Nanobody substitutions against a peptidase A2 domain-containing protein

The target was a peptidase A2 domain-containing protein from the TACK group.

Target sequence: MRHVWVNARIGSVDLSRVIEVKALVDTGATLTVIPRSLANELGLVITGKSRVETGAGVIKVDRSRAWVEVEGRGEVVPVLVSDVIDKVLIGVTTLEVLELEVDPVTGRLRERTLLLY

Starting nanobody sequence: QVQLQESGGGLVQAGGSLRLSCTTSGFTSSTYALSWFRQAPGEEREFVGEINRFRGTTRYADSVKGRFTISRDNAKNTFYLQMNSLKTEDTAVYYCARRVERYDGGKVSDTYDPWGQGTQVTVSS

Predicted complex (target, then binder):
């Protein structure tokens, strides 16, 4: 899989803070993951914990909500708050909510048609 | 191409009023904080005031508080500086700028990018 880097904006739920990041698209991640330092700068409220499968087993990771904007499309989505990463990881459910997907030919994001079955 | 362009400067008598405009292009201006600065000859660039994103709050330097008002018209991609009760010490080149916060290397930095080219305001006694 190619590494897909995008410019994104991450914000508080009320949009009082909005901060630009260079983020990695990670289609192996269910939810978007925010570094703790960024979550603290944004004042994100921890709403609970989620159980997360890793290569080293299942761990509990803090959970919050944040504005995530990519390609001019933004939504408040659930996010995980990680102590160990220093980059924002854009998860697959965030891309789906933003109606975006990775184009396998170019390795860039493209518009995605939603499904209703 | 992200751009800002100031207009509306000119010569005005002390006690008078003037409205500056900053027209934006290449970005969604309603989702950014936008600021006014000024620079008198031989001086450093001085913060004047700022309007936060959307219909956000405003803040002003003490030297202009109560006399200057910032507003925005998102439909026209324009924001304004209304300057009332002008004084000779308000003589300066006025700049608009877009405030940007960026996260990199575990840190948030705050900068202005881009700046407009400026418009001259001259207040005569």
């Amino acid at each position: 899989m190619r590494h897909v880097w995008v410019n994104a904006r991450i914000g508080s739920v009320d949009l009082s803070r909005v901060i630009e990041v260079k983020a990695l698209v990670d289609t192996g991640a269910t939810l978007t993951v925010i570094p703790r330092s960024l979550a603290n700068e944004l004042g994100l409220v921890i709403t609970g914990k989620s159980r997360v499968e890793t290569g080293a087993g299942v761990i509990k990771v803090d959970r919050s909500r944040a504005w995530v904007e990519v390609e001019g499309r933004g939504e408040v989505v659930p996010v995980l708050v990680s102590d160990v990463i220093d980059k924002v990881l854009i998860g697959v459910t965030t891309l789906e909510v933003l109606e975006l997907e990775v184009d396998p030919v170019t390795g860039r994001l493209r518009e995605r048609t939603l499904l209703l079955y | 191409q992200v751009q800002l362009q100031e207009s509306g400067g000119g010569l005005v008598q002390a006690g008078g009023s003037l409205r500056l405009s900053c027209t934006t292009s290449g970005f969604t201006s309603s989702t950014y904080a936008l600021s006014w600065f000024r620079q008198a000859p031989g001086e450093e660039r001085e913060f004047v005031g700022e309007i936060n994103r959307f219909r956000g709050t405003t803040r002003y330097a003490d030297s202009v508080k109560g006399r200057f008002t910032i507003s925005r018209d998102n439909a026209k991609n324009t924001f304004y500086l209304q300057m009332n009760s002008l004084k000779t010490e308000d003589t300066a080149v006025y700049y608009c700028a877009r405030r940007v916060e960026r996260y990199d290397g575990g840190k948030v930095s705050d900068t202005y990018d881009p700046w407009g080219q400026g418009t001259q305001v001259t207040v005569s006694s």

All structures and binding effects here were predicted by computation, and none was measured.

Step 1 made E101->L/K107->Y/T111->S in the nanobody's CDR3, and was computed to be strongly unfavorable relative to the start. E101 had formed a salt bridge with target R17, packed against R17 and I19, and shared a backbone hydrogen bond with target E20. Binder K107 and T111 had made no steady contact. The variant could not be placed reliably on the target. Losing the charge at 101 was a plausible cause, though not isolated here.

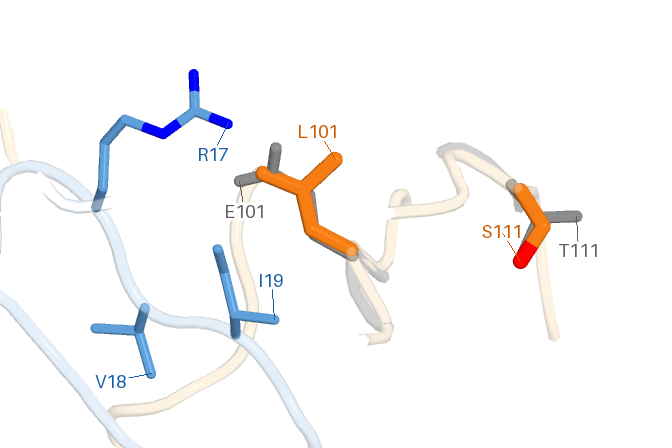
E101->L and T111->S with target R17, V18 and I19; old side chains are gray, new ones orange and target residues blue. Dashes in these pictures mark polar contacts in a single prediction; the discussion ignores those that don't recur across predictions.

Step 2, R53->W/E101->Y/T111->D, was predicted to be very damaging. In CDR2, R53 had hydrogen-bonded to the backbone of target S16 and rested against V18. Large aromatic rings replaced both this arginine and the glutamate paired with target R17, and no dependable binding mode emerged.

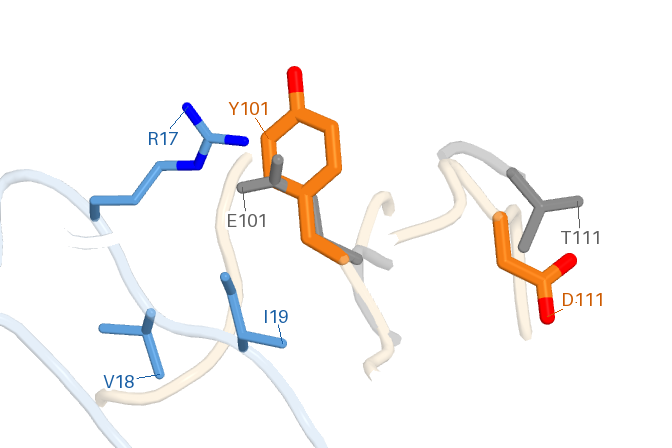
E101->Y and T111->D, shown with target R17, V18 and I19.

Step 3 tried R53->F alone, which the calculation disfavored. Phenylalanine has no side-chain hydrogen-bond donor for target S16, and it did not keep the contact with V18 either. Binder T31 also lost its backbone hydrogen bond to target R9, and E101 its packing on target R17 and I19. Binder R98 gained a salt bridge to target E20 but came near the like-charged target R9.

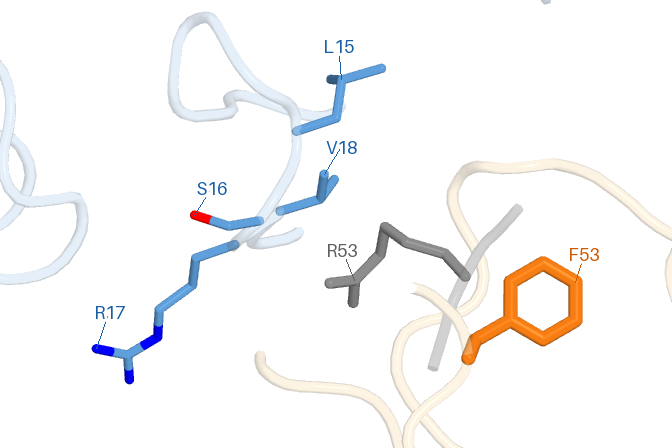
R53->F beside target L15, S16, R17 and V18.

In step 4, Y32->F in CDR1 was predicted to be tolerated, with no real gain, and was not kept. Both rings lay against target R9, suggesting that the tyrosine hydroxyl contributed little.

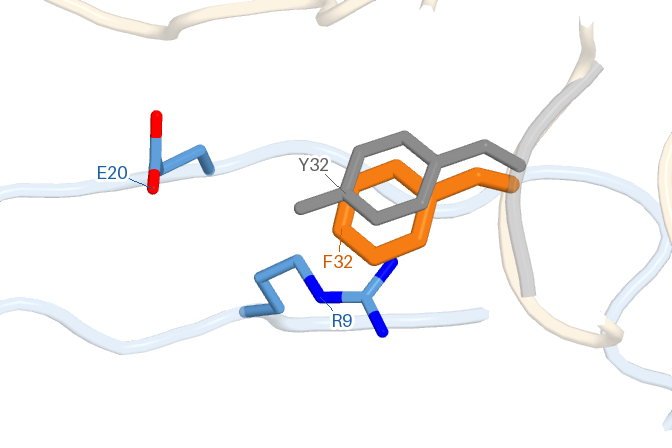
Y32->F near target R9 and E20.

Step 5 combined Y32->F/R53->W/S109->D, and the predicted effect was strongly negative. The model found no convincing placement, so the earlier contacts of Y32 with target R9 and of R53 with target S16 and V18 could not be followed. S109 in CDR3 had had no steady partner. Since Y32->F alone was neutral, suspicion fell on the other two substitutions or on the combination.

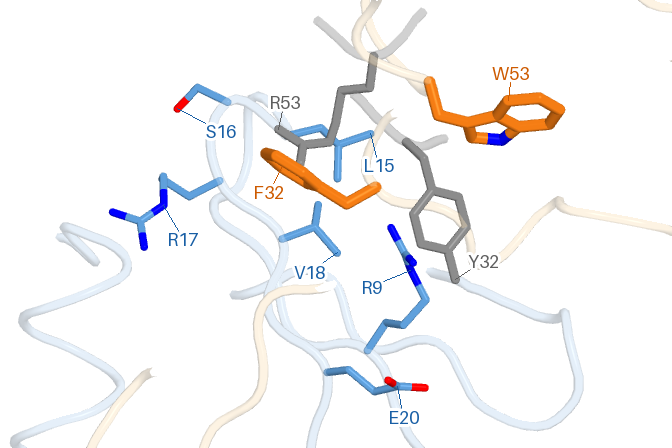
Y32->F and R53->W with target R9, S16, V18 and their neighbors.

Step 6, V100->Y/E101->W/Y103->K, was expected to hurt badly. Binder V100 had packed against target E20, while E101 and Y103 both hydrogen-bonded to that residue's backbone. Y103 had also covered target V21, P35, S37 and L38 and hydrogen-bonded to S37. No reliable complex was obtained. Lysine seemed a poor match for that largely nonpolar patch, but two bulky rings and the loss of the acid at 101 came with it.

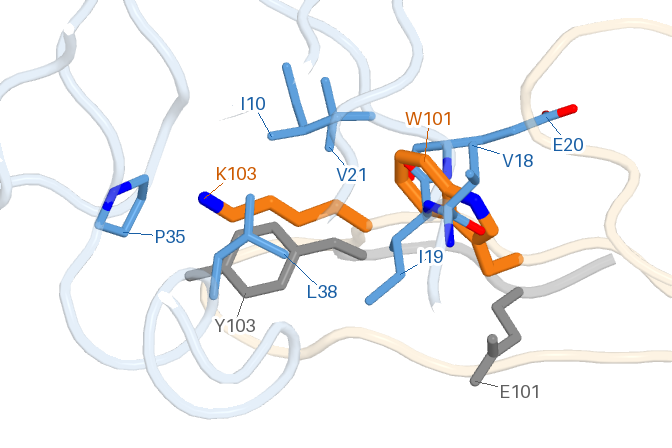
E101->W and Y103->K laid onto the earlier design's pose, near target I19, E20, V21, P35 and L38.

For step 7, V108->I in CDR3, the predicted effect was neutral, and valine stayed. Isoleucine touched the same target residues, I19 and E41, so its extra carbon found no new partner.

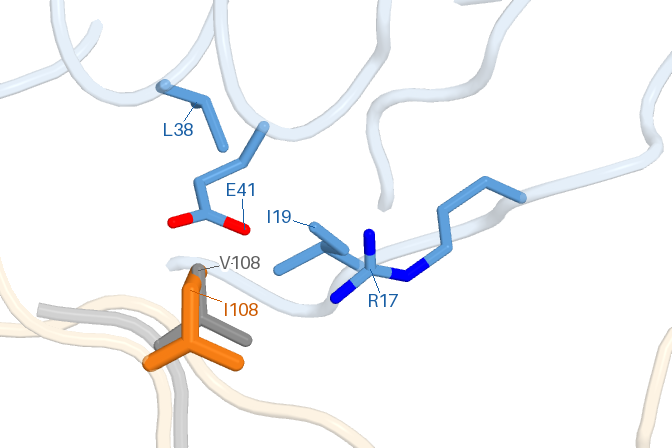
V108->I with target R17, I19, L38 and E41.

Step 8, Y103->F, was predicted to be tolerated without advantage and was not adopted. The hydrogen bond to target S37 disappeared, while the ring's packing and the backbone bond to target E20 remained. The ring therefore appeared to matter more than its hydroxyl.

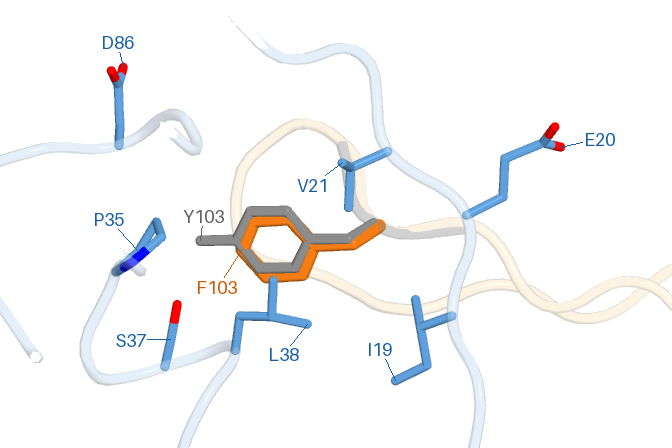
Y103->F among target E20, V21, P35, S37 and L38.

Step 9 made E101->Y by itself, and was computed to be highly unfavorable. With the glutamate that had paired with target R17 gone, the nanobody had no well-defined position. This substitution could alone have accounted for step 2. Every variant replacing E101 had fared very poorly, consistent with a need for its negative charge, although side-chain shape changed too.

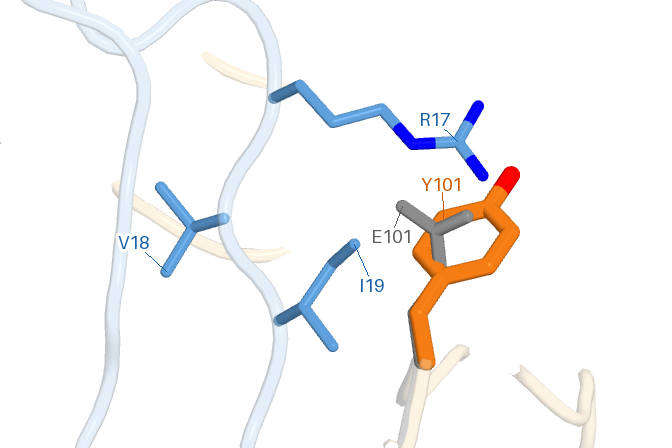
E101->Y next to target R17, V18 and I19.

Step 10, T31->Q/R102->V/V108->I, was disfavored by the calculation, leaving the start as the best design so far. In CDR1, Q31 kept a hydrogen bond to target R9 but lost the backbone one. In CDR3, V102 only grazed target I19 and E20, where arginine had formed a salt bridge with E20. Packing of E101 on target I19 and of Y103 on target S37 also lapsed. V108->I had been neutral alone, which pointed to position 31, position 102 or both.

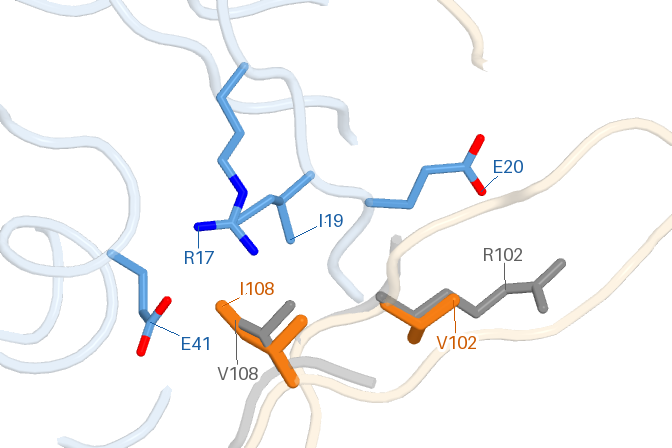
V108->I and R102->V with target R17, I19, E20 and E41.

Step 11, S30->T/A33->I/Y103->W, was predicted to be advantageous, and all three substitutions were carried forward. Neither CDR1 position made steady contact before or after. W103 kept the backbone bond to target E20 and the packing on V21 and L38, but gave up P35 and S37. Elsewhere, binder S29 gained a hydrogen bond to target E69, and T31 settled against target L15 and W67, while Y32 left target R9 and R53 left target S16 and V18. The gain may have come from this rearrangement around CDR1, but no single substitution could be credited.

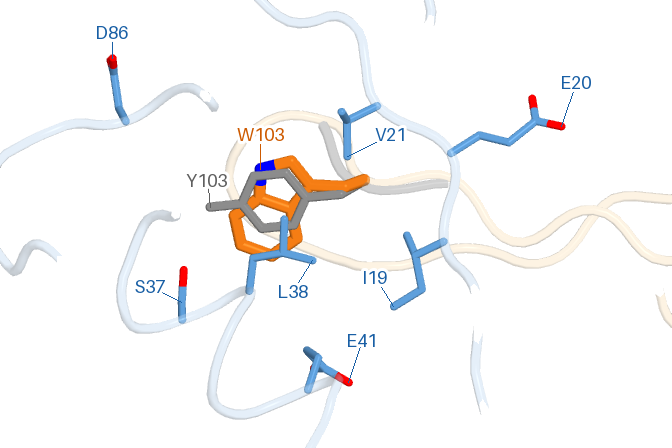
Y103->W with target E20, V21, S37 and L38.

In step 12, T31->S was expected to hurt relative to the new best design so far. T31 had hydrogen-bonded to target R9 and E69 and packed against L15 and W67. Serine kept only the backbone bond to R9 and the L15 contact, although binder W103 gained a contact with target K87. Threonine's methyl group probably both supplied packing and oriented the hydroxyl.

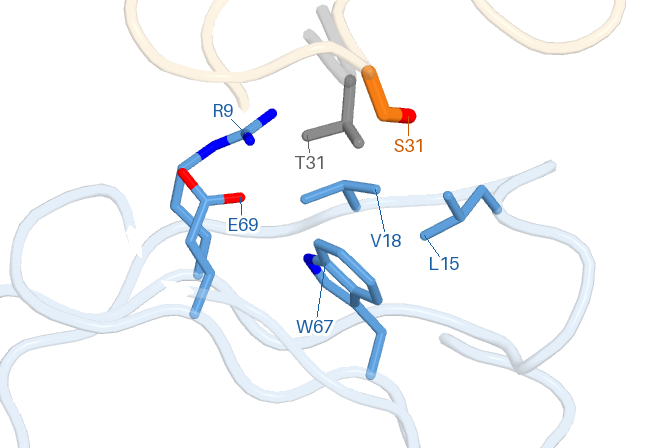
T31->S among target R9, L15, V18, W67 and E69.

Step 13 put T31->N at the same site, with a strongly negative predicted effect. Asparagine retained both bonds to target R9 but none of the contacts with E69, L15 or W67. Binder N52 also lost its hydrogen bond to the target L15 backbone, and E101 its packing on target I19. Bonding to R9 was apparently not enough at this partly nonpolar site.

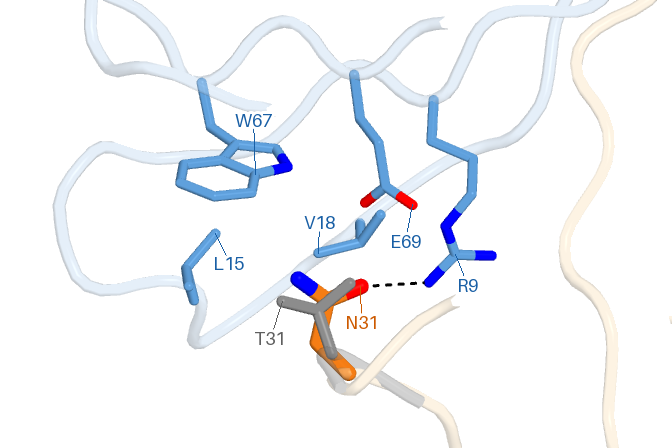
T31->N with target R9, L15, V18, W67 and E69.

Step 14, the reversion W103->Y, was computed to be neutral, so tryptophan remained. Tyrosine recovered the packing on target P35 and S37 and the hydrogen bond to S37. This suggested that the gain in step 11 came mainly from S30->T, A33->I or both, perhaps through loop shape.

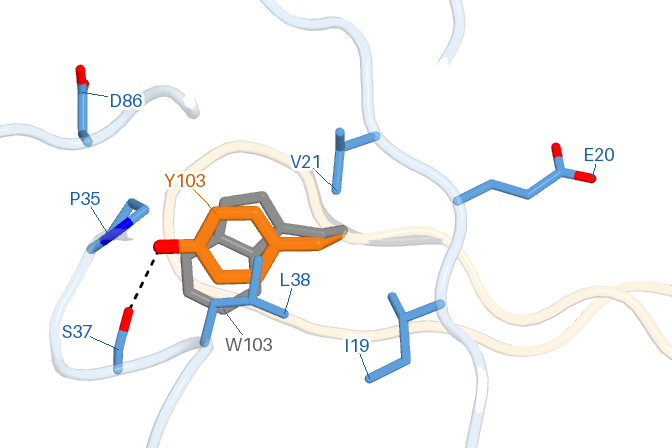
W103->Y beside target E20, V21, P35, S37 and L38.

Step 15, D110->V in CDR3, was favored by the calculation and became part of the best design so far. Neither side chain touched the target steadily, and the only new contact was between binder W103 and target K87. An indirect effect on the loop was possible, but the contacts did not clearly explain the result.

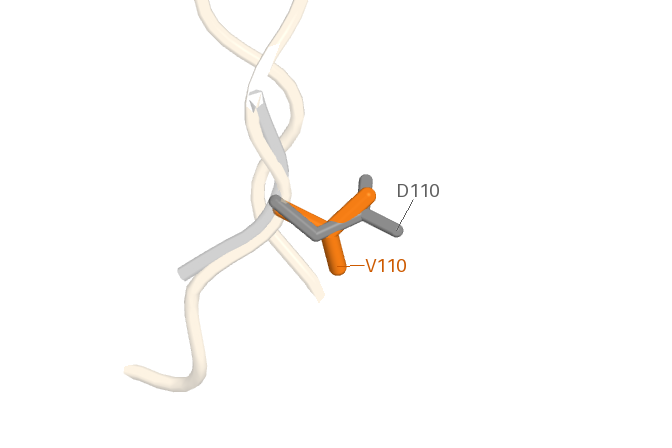
D110->V, with no target residue close enough to draw.

Step 16, N52->Y in CDR2, was computed to be unfavorable. Tyrosine kept the hydrogen bond to the backbone of target L15 and added packing on that residue. However, binder R55 lost its own packing on L15, and T31 came away from target W67. The larger ring seemed to gain its contact at its neighbors' expense.

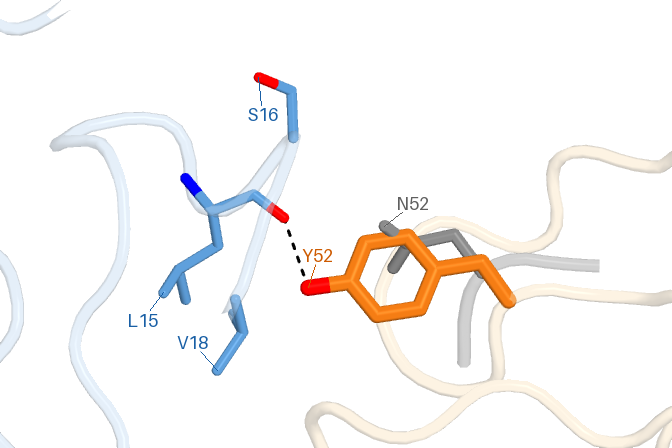
N52->Y near target L15, S16 and V18.

Step 17, T31->L/N52->M/R55->K, was predicted to be damaging. L31 packed against target L15, V18 and W67 but lost the hydrogen bonds to R9 and E69. M52 exchanged the bond to target L15 for packing on S16. In CDR2, K55 kept arginine's hydrogen bond to the target D14 backbone, but not its salt bridge with D14 or its packing on L15 and S16. Binder W103 gained a hydrogen bond to target S37, and E101 lost its packing on target I19. Trading polar contacts for nonpolar ones probably cost more than it returned, though the three effects were not separable.

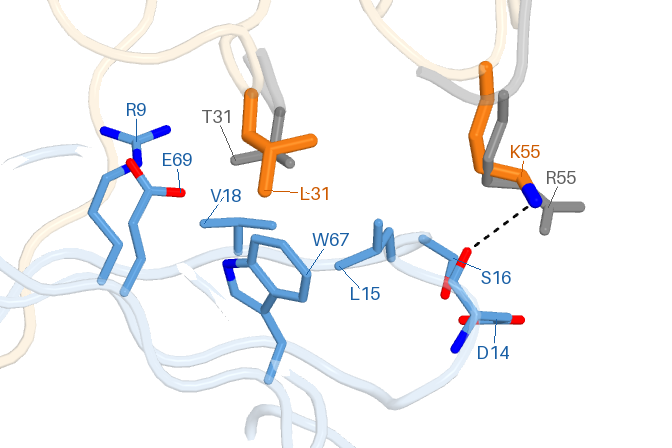
T31->L and R55->K with target R9, D14, L15, S16, W67 and E69.

Step 18, D104->S in CDR3, was expected neither to help nor to hurt, and was not kept. Neither residue had a steady target partner, and binder W103 merely swapped a contact with target K87 for one with S37.

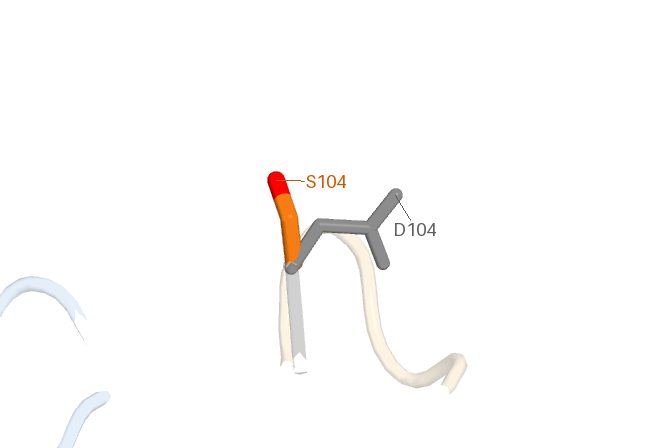
D104->S, with no target residue within drawing range.

The best design overall came from step 15 and carried S30->T/A33->I/Y103->W/D110->V. It was computed to be far more favorable than the start, and its interface was modelled with confidence.

Final nanobody sequence: QVQLQESGGGLVQAGGSLRLSCTTSGFTSTTYILSWFRQAPGEEREFVGEINRFRGTTRYADSVKGRFTISRDNAKNTFYLQMNSLKTEDTAVYYCARRVERWDGGKVSVTYDPWGQGTQVTVSS

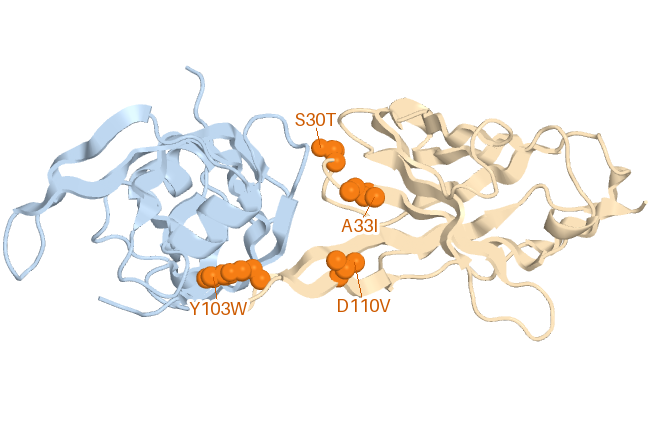
The whole final complex, with the target pale blue, the binder pale orange and side chains that differ from the start as orange spheres.

Taken together, the predictions favored a CDR3 that paired its backbone with target E20 through positions 101 and 103. They favored glutamate at 101 opposite target R17 and an aromatic ring at 103 over target V21 and L38, where tyrosine matched both phenylalanine and tryptophan in separate comparisons. Arginine at 102 supplied a salt bridge to target E20, though it was never changed alone, and either valine or isoleucine served at 108. In CDR1, threonine was preferred at 31, combining hydrogen bonds to target R9 and E69 with packing on L15 and W67, while binder S29 bonded to the same polar pair. In CDR2, the favored design used N52 and R55 to hold the target loop from D14 to S16.

The calculations argued against replacing E101 or T31, against tyrosine at 52 and, in the starting design, against an aromatic residue in place of R53. The predicted gains appeared to come from loop positions without steady target contact, namely 110 and one or both of 30 and 33, with the central contacts left in place.